The target is a UPF0033 domain-containing protein from Alphaproteobacteria.

Target sequence: MEKTDNETINWFFKLRMSFMTKVVDIIADYVINAEGLLCPMPVLKLAKKATQVEEGAVILLRATDPMSPLDSEHFCGKKGYEFLGVNVQKIENIEVFLIKIRVKNVKK

Starting antibody Fv: VH: QVQLVQSGAEVKKPGSSVKVSCKASGGIFSEYLYSWVRQAPGQGLEWMGSIVLLIDYTNYAQKFQGRVTITADESTSTAYMELSSLRSEDTAVYYCARNDDDAMAHWGQGTLVTVSS VL: DIQMTQSPSSVSASVGDRVTITCRASQGISFYLNWYQQKPGKAPKLLIYAASSLHSGVPSRFSGSGSGTDFTLTISSLQPEDFATYYCQQPYSSPTFGQGTKVEIK

Predicted complex (target, then binder):
């Protein structure tokens, strides 16, 4: 890494804050609570819900396992779903990942 | 209708290996967590490991790390558990289970593995 | 690993009795606690998930409660088909079972 750690950190913060703001504005059609569950359980709940919803539906997955955003993005890649992004909410010193995806390619 | 059908009972000698199969029906095979749980005679339930093909996830109980291998074949909808370096204390009924949400809602019929000289 | 400790190890009871089984986790697991029933020679059967939610087809005489570290399975009026061994289980990445509680005929 050629840049100083402070400069690199500032660039990442700016990008993250912009991305998180856009994701916060997206209204979820369905909410899944997976707080307290560890990999692979949160993404499995997401996968199950995705089979039960309509084309274009936005699902919000609430998770506390830091692997959940990566697992969810991997899942979306395999299914052709849209990974909309992640927002982090801190509640009583616990980080909650608010992960949003859009379901696509639902067969009628 | 979810069904988990396991391979038949096996008698093995100490030091050998056993591979138990679990054929699943119902749902998209790659998107479920499949677990292997064993039960020695008169004993409780003991988790051995789990697999999810969707995210290339495998996890093994520390007790079995290095001796157990869990694999799956999506084309046949079949999960496998192989236990090597068998000893008499490995005599047990071996179950496969599929999660529904965060609970093992579906179980195979069990496979008795007997390890004796 | 999260250790699950059940109490009692066995219960001798009559048909119609109220039976209570407890399960204690070595650390907080919120409400992520499952209960299973197993009869001799059979695979375990899911009774309760998420501490208190009855699995499909499970009679309403079964109930679960608790959160954090302390959980309870209650059978409000024991029936002949309820004589079995009961296991609690936490479902985190390395699931663990309680040692079991055998409910047998008095």
């Amino acid at each position: 890494m050629e840049k100083t750690d402070n400069e690199t950190i500032n660039w990442f913060f700016k990008l993250r804050m912009s991305f998180m703001t856009k994701v916060v504005d997206i209204i979820a059609d369905y909410v899944i609570n997976a707080e307290g569950l560890l990999c692979p359980m949160p993404v499995l709940k997401l996968a199950k819900k995705a089979t039960q919803v309509e084309e274009g539906a936005v699902i919000l997955l609430r998770a506390t396992d830091p692997m959940s955003p990566l697992d969810s993005e991997h899942f979306c890649g395999k299914k052709g779903y849209e990974f909309l992004g992640v927002n982090v909410q801190k509640i009583e010193n616990i980080e909650v990942f608010l992960i949003k995806i859009r379901v696509k390619n639902v067969k009628k | 209708q979810v069904q988990l059908v396991q391979s038949g009972a096996e008698v093995k000698k100490p030091g050998s290996s056993v591979k138990v199969s679990c054929k699943a029906s119902g749902g998209i095979f790659s998107e479920y967590l499949y677990s292997w749980v064993r039960q020695a005679p008169g004993q409780g339930l003991e988790w051995m490991g789990s697999i999810v093909l969707l995210i290339d996830y495998t996890n093994y109980a520390q007790k079995f790390q290095g001796r157990v291998t869990i694999t799956a074949d999506e084309s046949t909808s079949t999960a496998y558990m192989e236990l090597s370096s068998l000893r008499s204390e490995d005599t047990a009924v071996y179950y496969c289970a599929r999660n529904d949400d965060d609970a093992m809602a579906h179980w195979g019929q069990g496979t008795l593995v007997t390890v004796s000289s | 690993d999260i250790q699950m400790t059940q109490s009692p190890s066995s219960v001798s009871a009559s048909v119609g009795d109220r039976v209570t089984i407890t399960c204690r986790a070595s650390q907080g697991i919120s409400f992520y606690l499952n209960w299973y029933q197993q009869k001799p020679g059979k695979a375990p059967k899911l009774l309760i998930y998420a501490a208190s939610s009855l699995h499909s087809g499970v009679p309403s005489r079964f109930s679960g409660s608790g959160s954090g570290t302390d959980f309870t399975l209650t059978i409000s009026s024991l029936q002949p088909e309820d004589f079995a061994t009961y296991y609690c289980q936490q479902p985190y990445s390395s699931p663990t079972f309680g040692q079991g509680t055998k409910v047998e005929i008095k």

All structures and effects on binding described here are computed rather than measured.

The first mutant, light p.Ser94Gly (numbered sequentially along each chain), is predicted to bind about as tightly as the starting design. Neither serine nor glycine at this CDR-L3 position keeps a lasting contact with the target, so the side chain probably contributes little. The starting design remains the parent.

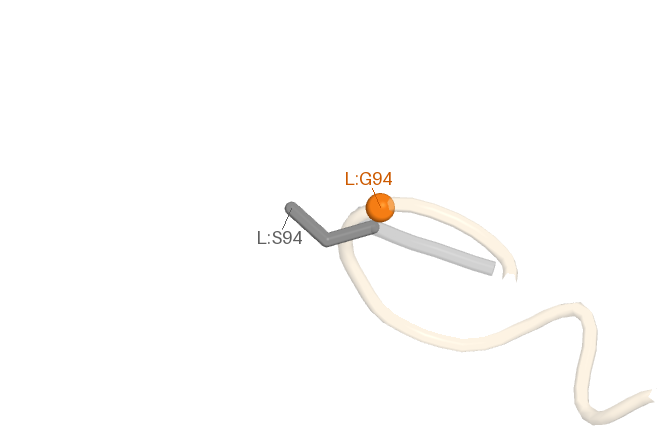
Light p.Ser94Gly, with the old side chain gray and the new orange; target residues, blue in the close-ups, are too distant to appear here. In every panel, a dashed line is a polar contact in that particular model; a bond that most other predictions lack is treated as absent in the text.

Heavy p.Val52Ile is predicted to bind far more tightly and becomes the parent. In CDR-H2, valine lies against target Pro40 and Leu44, whereas the longer isoleucine rests on Leu44 alone, and the pose shifts. Heavy Glu31 moves its salt bridge from target Lys79 to Lys48, heavy Leu33 moves from target Leu44 to Pro40, and heavy Leu54 leaves target Phe75. The benefit may therefore come from reseating the antibody as much as from the added carbon.

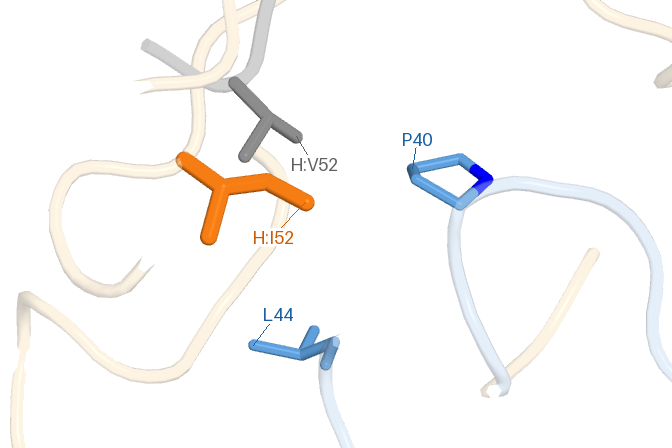
Heavy p.Val52Ile beside target Pro40 and Leu44.

The calculation also favors heavy p.Asp102Asn, which is carried forward. Both residues at this CDR-H3 position contact target Leu37 and Leu38 and hydrogen-bond to the Leu38 backbone. Asparagine adds a bond to the target Gly36 backbone, while heavy Leu33 gains target Met41. A neutral amide that can donate hydrogen bonds plausibly suits this leucine-bearing loop better than a carboxylate.

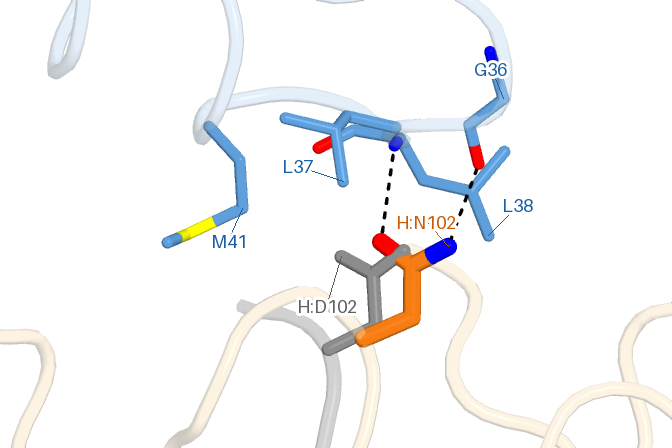
Heavy p.Asp102Asn with target Gly36, Leu37, Leu38 and Met41.

Heavy p.Leu54Phe/light p.Tyr32Pro is predicted to destabilize the complex greatly. Phenylalanine keeps the leucine's contacts with target Ala47 and Lys48 but loses Leu44. In CDR-L1, tyrosine covers target Gly36 and Leu38, whereas proline only grazes Gly36. Packing thus appears to suffer on both the target's helix and its loop, and the cost cannot be assigned to either swap.

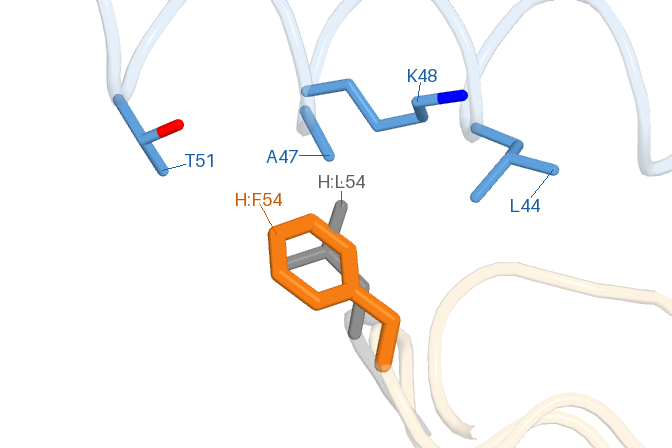
Heavy p.Leu54Phe with target Leu44, Ala47, Lys48 and Thr51.

Weaker binding is predicted for light p.Pro91Phe. The CDR-L3 proline hardly reaches target Leu38, and phenylalanine settles against it. However, heavy Asn102 loses its bond to target Gly36 and its contact with Leu37, and light Tyr32 also leaves Gly36. The ring may crowd its neighbors, at a cost that a new salt bridge from heavy Asp101 to target Lys45 does not repay.

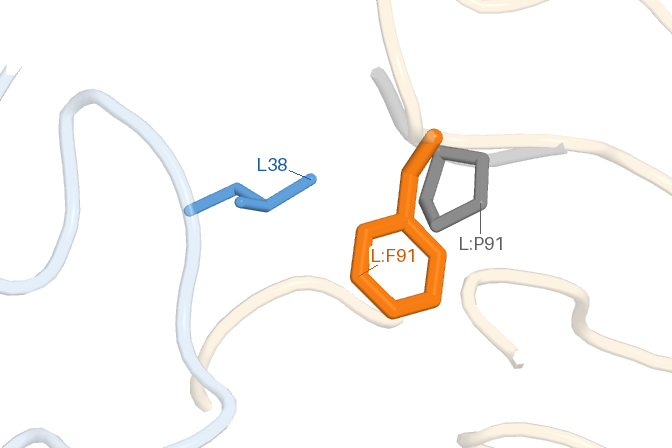
Light p.Pro91Phe next to target Leu38.

Heavy p.Asn102Gln is disfavored by the calculation. Glutamine preserves the packing against target Leu37 and Leu38 and the bond to the Leu38 backbone, but the Gly36 bond disappears, as does the contact of heavy Leu33 with target Met41. The extra methylene probably carries the amide out of register with the loop.

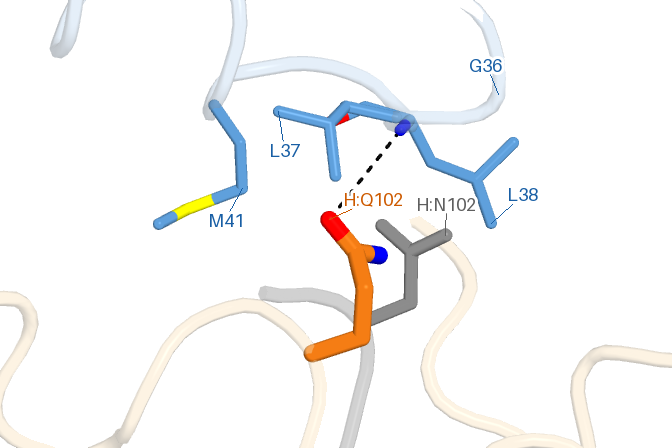
Heavy p.Asn102Gln with target Gly36, Leu37, Leu38 and Met41.

The mutant heavy p.Ile55Ala/light p.Tyr32Asp is predicted to bind far more weakly. Isoleucine in CDR-H2 fills a hydrophobic patch of target Val43, Leu44 and Phe75, while alanine merely brushes Ala47 and Phe75. Aspartate retains the tyrosine's contact with target Leu38 but loses Gly36 and sets a charge beside a nonpolar side chain. Both swaps remove hydrophobic surface, and either could be responsible.

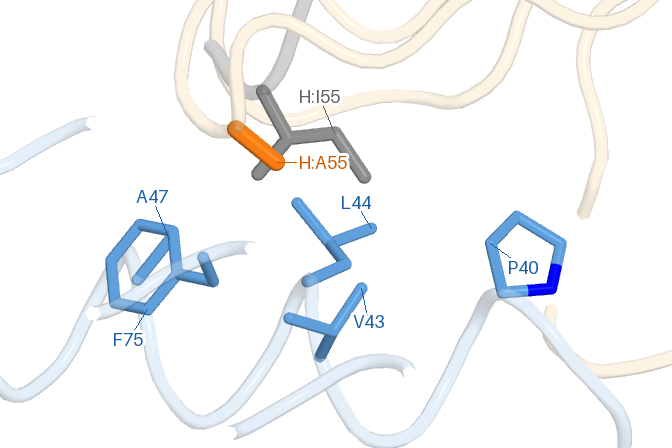
Heavy p.Ile55Ala among target Pro40, Val43, Leu44, Ala47 and Phe75.

In CDR-H1, heavy p.Tyr32Leu/p.Leu33Ile is strongly disfavored by the calculation. Position 32 loses its glancing contact with target Leu44. At position 33, leucine sits against target Pro40 and Met41, but isoleucine, branched nearer the backbone, scarcely reaches Met41. Heavy Asn102 also loses target Gly36 and Leu37, suggesting that the pair disturbs more than its own loop.

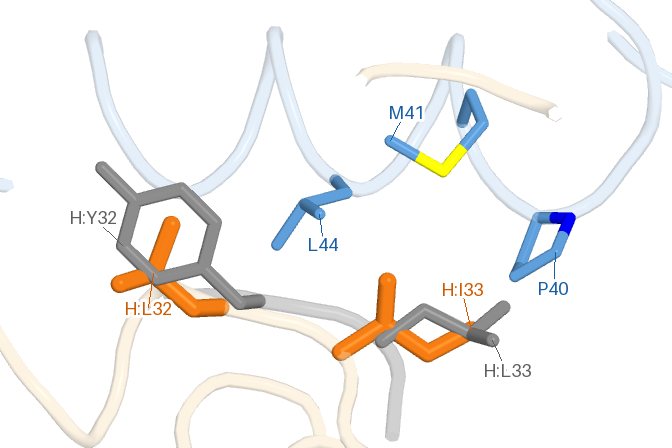
Heavy p.Tyr32Leu/p.Leu33Ile with target Pro40, Met41 and Leu44.

Heavy p.Asp101Leu is predicted to destabilize the complex severely. Aspartate and leucine both lie against target Leu37, so the contacts do not explain the result. One possibility is that CDR-H3 benefits from a negative charge near the target's lysines, even without a steady salt bridge in this parent.

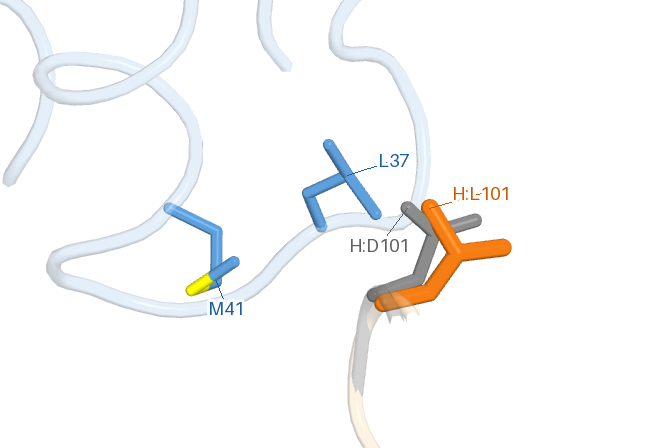
Heavy p.Asp101Leu beside target Leu37 and Met41.

Heavy p.Leu33Met/light p.Ala50Arg is predicted to stabilize the complex, and both swaps enter the parent. Flexible methionine keeps the leucine's contacts with target Pro40 and Met41, and arginine in CDR-L2 skims target Gly36 and Leu37, where alanine makes no lasting contact. Heavy Asp101 gains a salt bridge to target Lys45, although heavy Asn102 gives up target Gly36 and Leu37. The bridge may contribute, but neither swap can be credited separately.

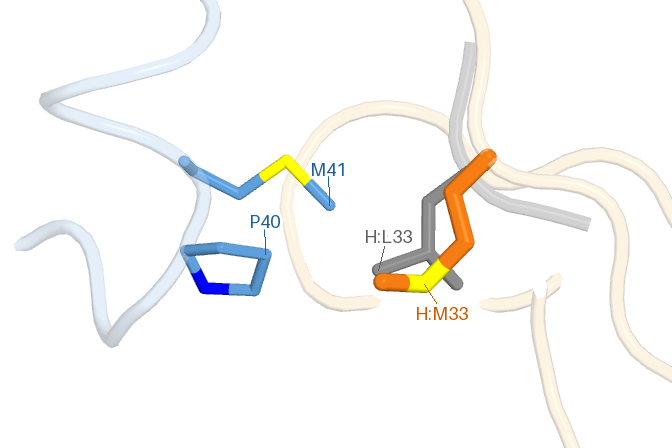
Heavy p.Leu33Met beside target Pro40 and Met41.

Against this parent, light p.Pro91Ala is predicted to bind much more weakly. Both residues make only marginal contact with target Leu38, which leaves the loss unexplained. Since a larger and a smaller replacement are both disfavored, proline may matter by restraining the CDR-L3 backbone.

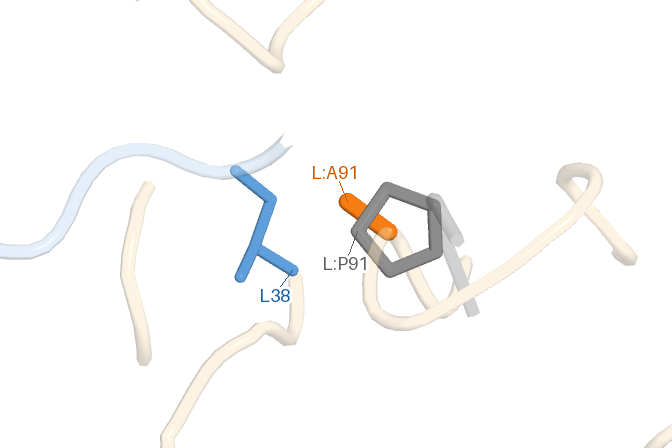
Light p.Pro91Ala next to target Leu38.

The calculation strongly disfavors heavy p.Asp101Tyr. Tyrosine still contacts target Leu37 and lies along Lys45, but it cannot form the aspartate's salt bridge with that lysine. New contacts elsewhere, including a bond from light Arg50 to the target Gly36 backbone, do not compensate. Together with the leucine mutant, this suggests a need for a small acidic side chain.

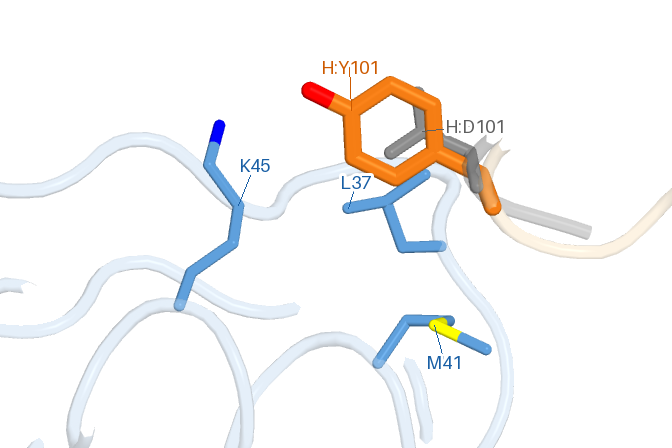
Heavy p.Asp101Tyr with target Leu37, Met41 and Lys45.

Heavy p.Glu31Leu/p.Ile55Met is predicted to bind far more weakly. Leucine stays against target Lys48 but forfeits the glutamate's salt bridge. Methionine keeps target Leu44, trades Phe75 for Val43 and gains a backbone hydrogen bond to Lys78, while heavy Asp56 loses its bridge to that lysine. Lost charge pairing is a plausible cause, though the swaps are not tested apart.

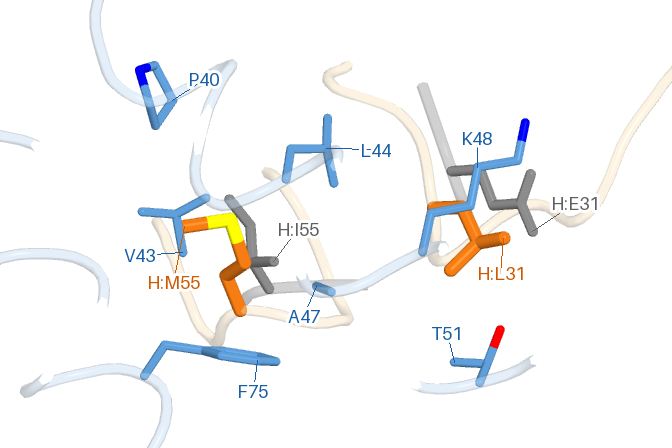
Heavy p.Glu31Leu/p.Ile55Met with target residues including Val43, Leu44, Lys48 and Phe75.

The reversion heavy p.Asn102Asp is predicted to destabilize the complex. Asparagine packs against target Leu38 and bonds to its backbone, whereas aspartate now only grazes it, and heavy Asp101 loses its bridge to target Lys45. The amide is thus preferred even in a parent where it lacks the Gly36 bond, so neutrality itself probably helps.

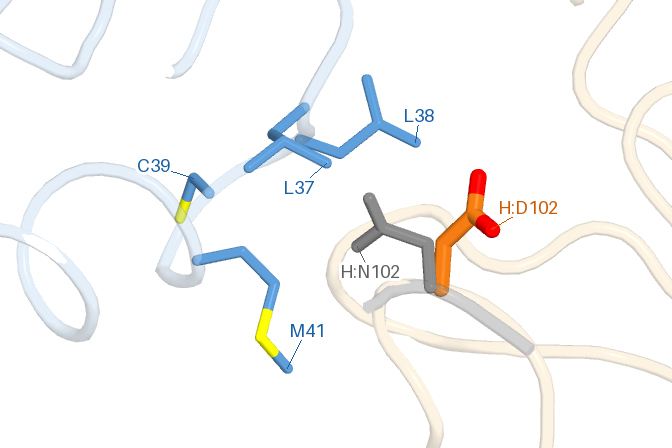
Heavy p.Asn102Asp with target Leu37, Leu38, Cys39 and Met41.

Heavy p.Leu54Trp is strongly disfavored by the calculation. Tryptophan retains target Ala47 and Lys48 and reaches Thr51, but it loses Leu44, as phenylalanine does. Leucine seems to fit this face of the helix better than a broad aromatic ring.

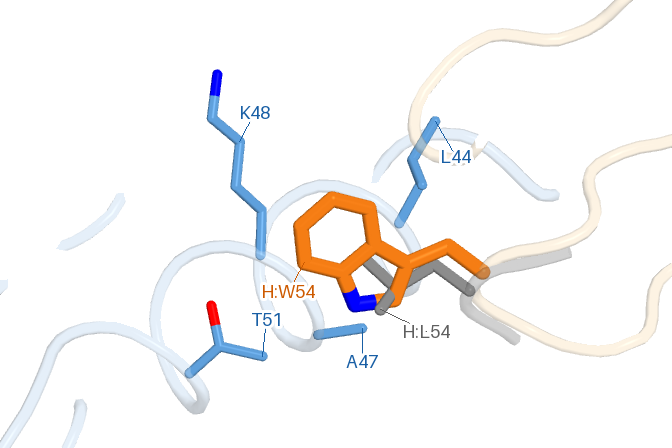
Heavy p.Leu54Trp with target Leu44, Ala47, Lys48 and Thr51.

The best design carries heavy p.Leu33Met/p.Val52Ile/p.Asp102Asn and light p.Ala50Arg. It is predicted to bind far more tightly than the starting antibody, and its interface is modelled with confidence.

Final sequence: VH: QVQLVQSGAEVKKPGSSVKVSCKASGGIFSEYMYSWVRQAPGQGLEWMGSIILLIDYTNYAQKFQGRVTITADESTSTAYMELSSLRSEDTAVYYCARNDDNAMAHWGQGTLVTVSS VL: DIQMTQSPSSVSASVGDRVTITCRASQGISFYLNWYQQKPGKAPKLLIYRASSLHSGVPSRFSGSGSGTDFTLTISSLQPEDFATYYCQQPYSSPTFGQGTKVEIK

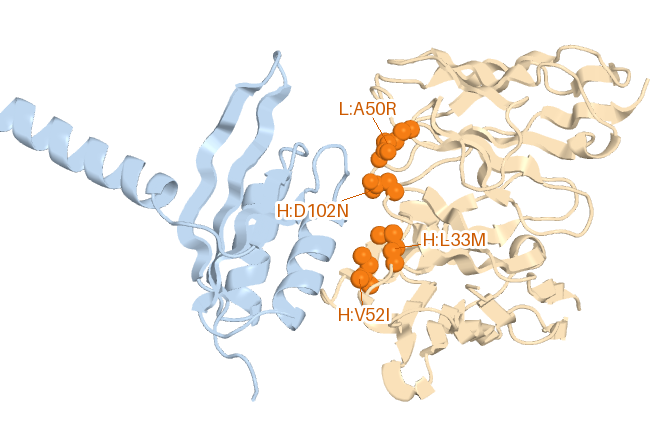
The final complex, with the target pale blue, the antibody pale orange and the side chains that differ from the start as orange spheres.

Against this target, the predictions favor an aliphatic core flanked by acidic residues. Heavy Ile52, Leu54 and Ile55 surround target Leu44 and extend to Ala47 and Phe75, while heavy Met33 and Tyr57 cover target Pro40. Heavy Glu31, Asp56 and Asp101 pair with target Lys48, Lys78 and Lys45, respectively, with the most direct evidence for keeping the acid at position 101. The target loop from Gly36 to Leu38 is best served by a short neutral amide at heavy 102, alongside light Tyr32 and Tyr92, with light Pro91 retained.

The predictions argue against aromatic bulk at heavy 54, hydrophobic or aromatic replacements at heavy 101, and a longer or acidic residue at heavy 102. Paired swaps also caution, less conclusively, against shrinking heavy Ile55 or light Tyr32 and against isoleucine at heavy 33. An added contact is seldom favored when it displaces existing packing, backbone hydrogen bonds or charge pairs.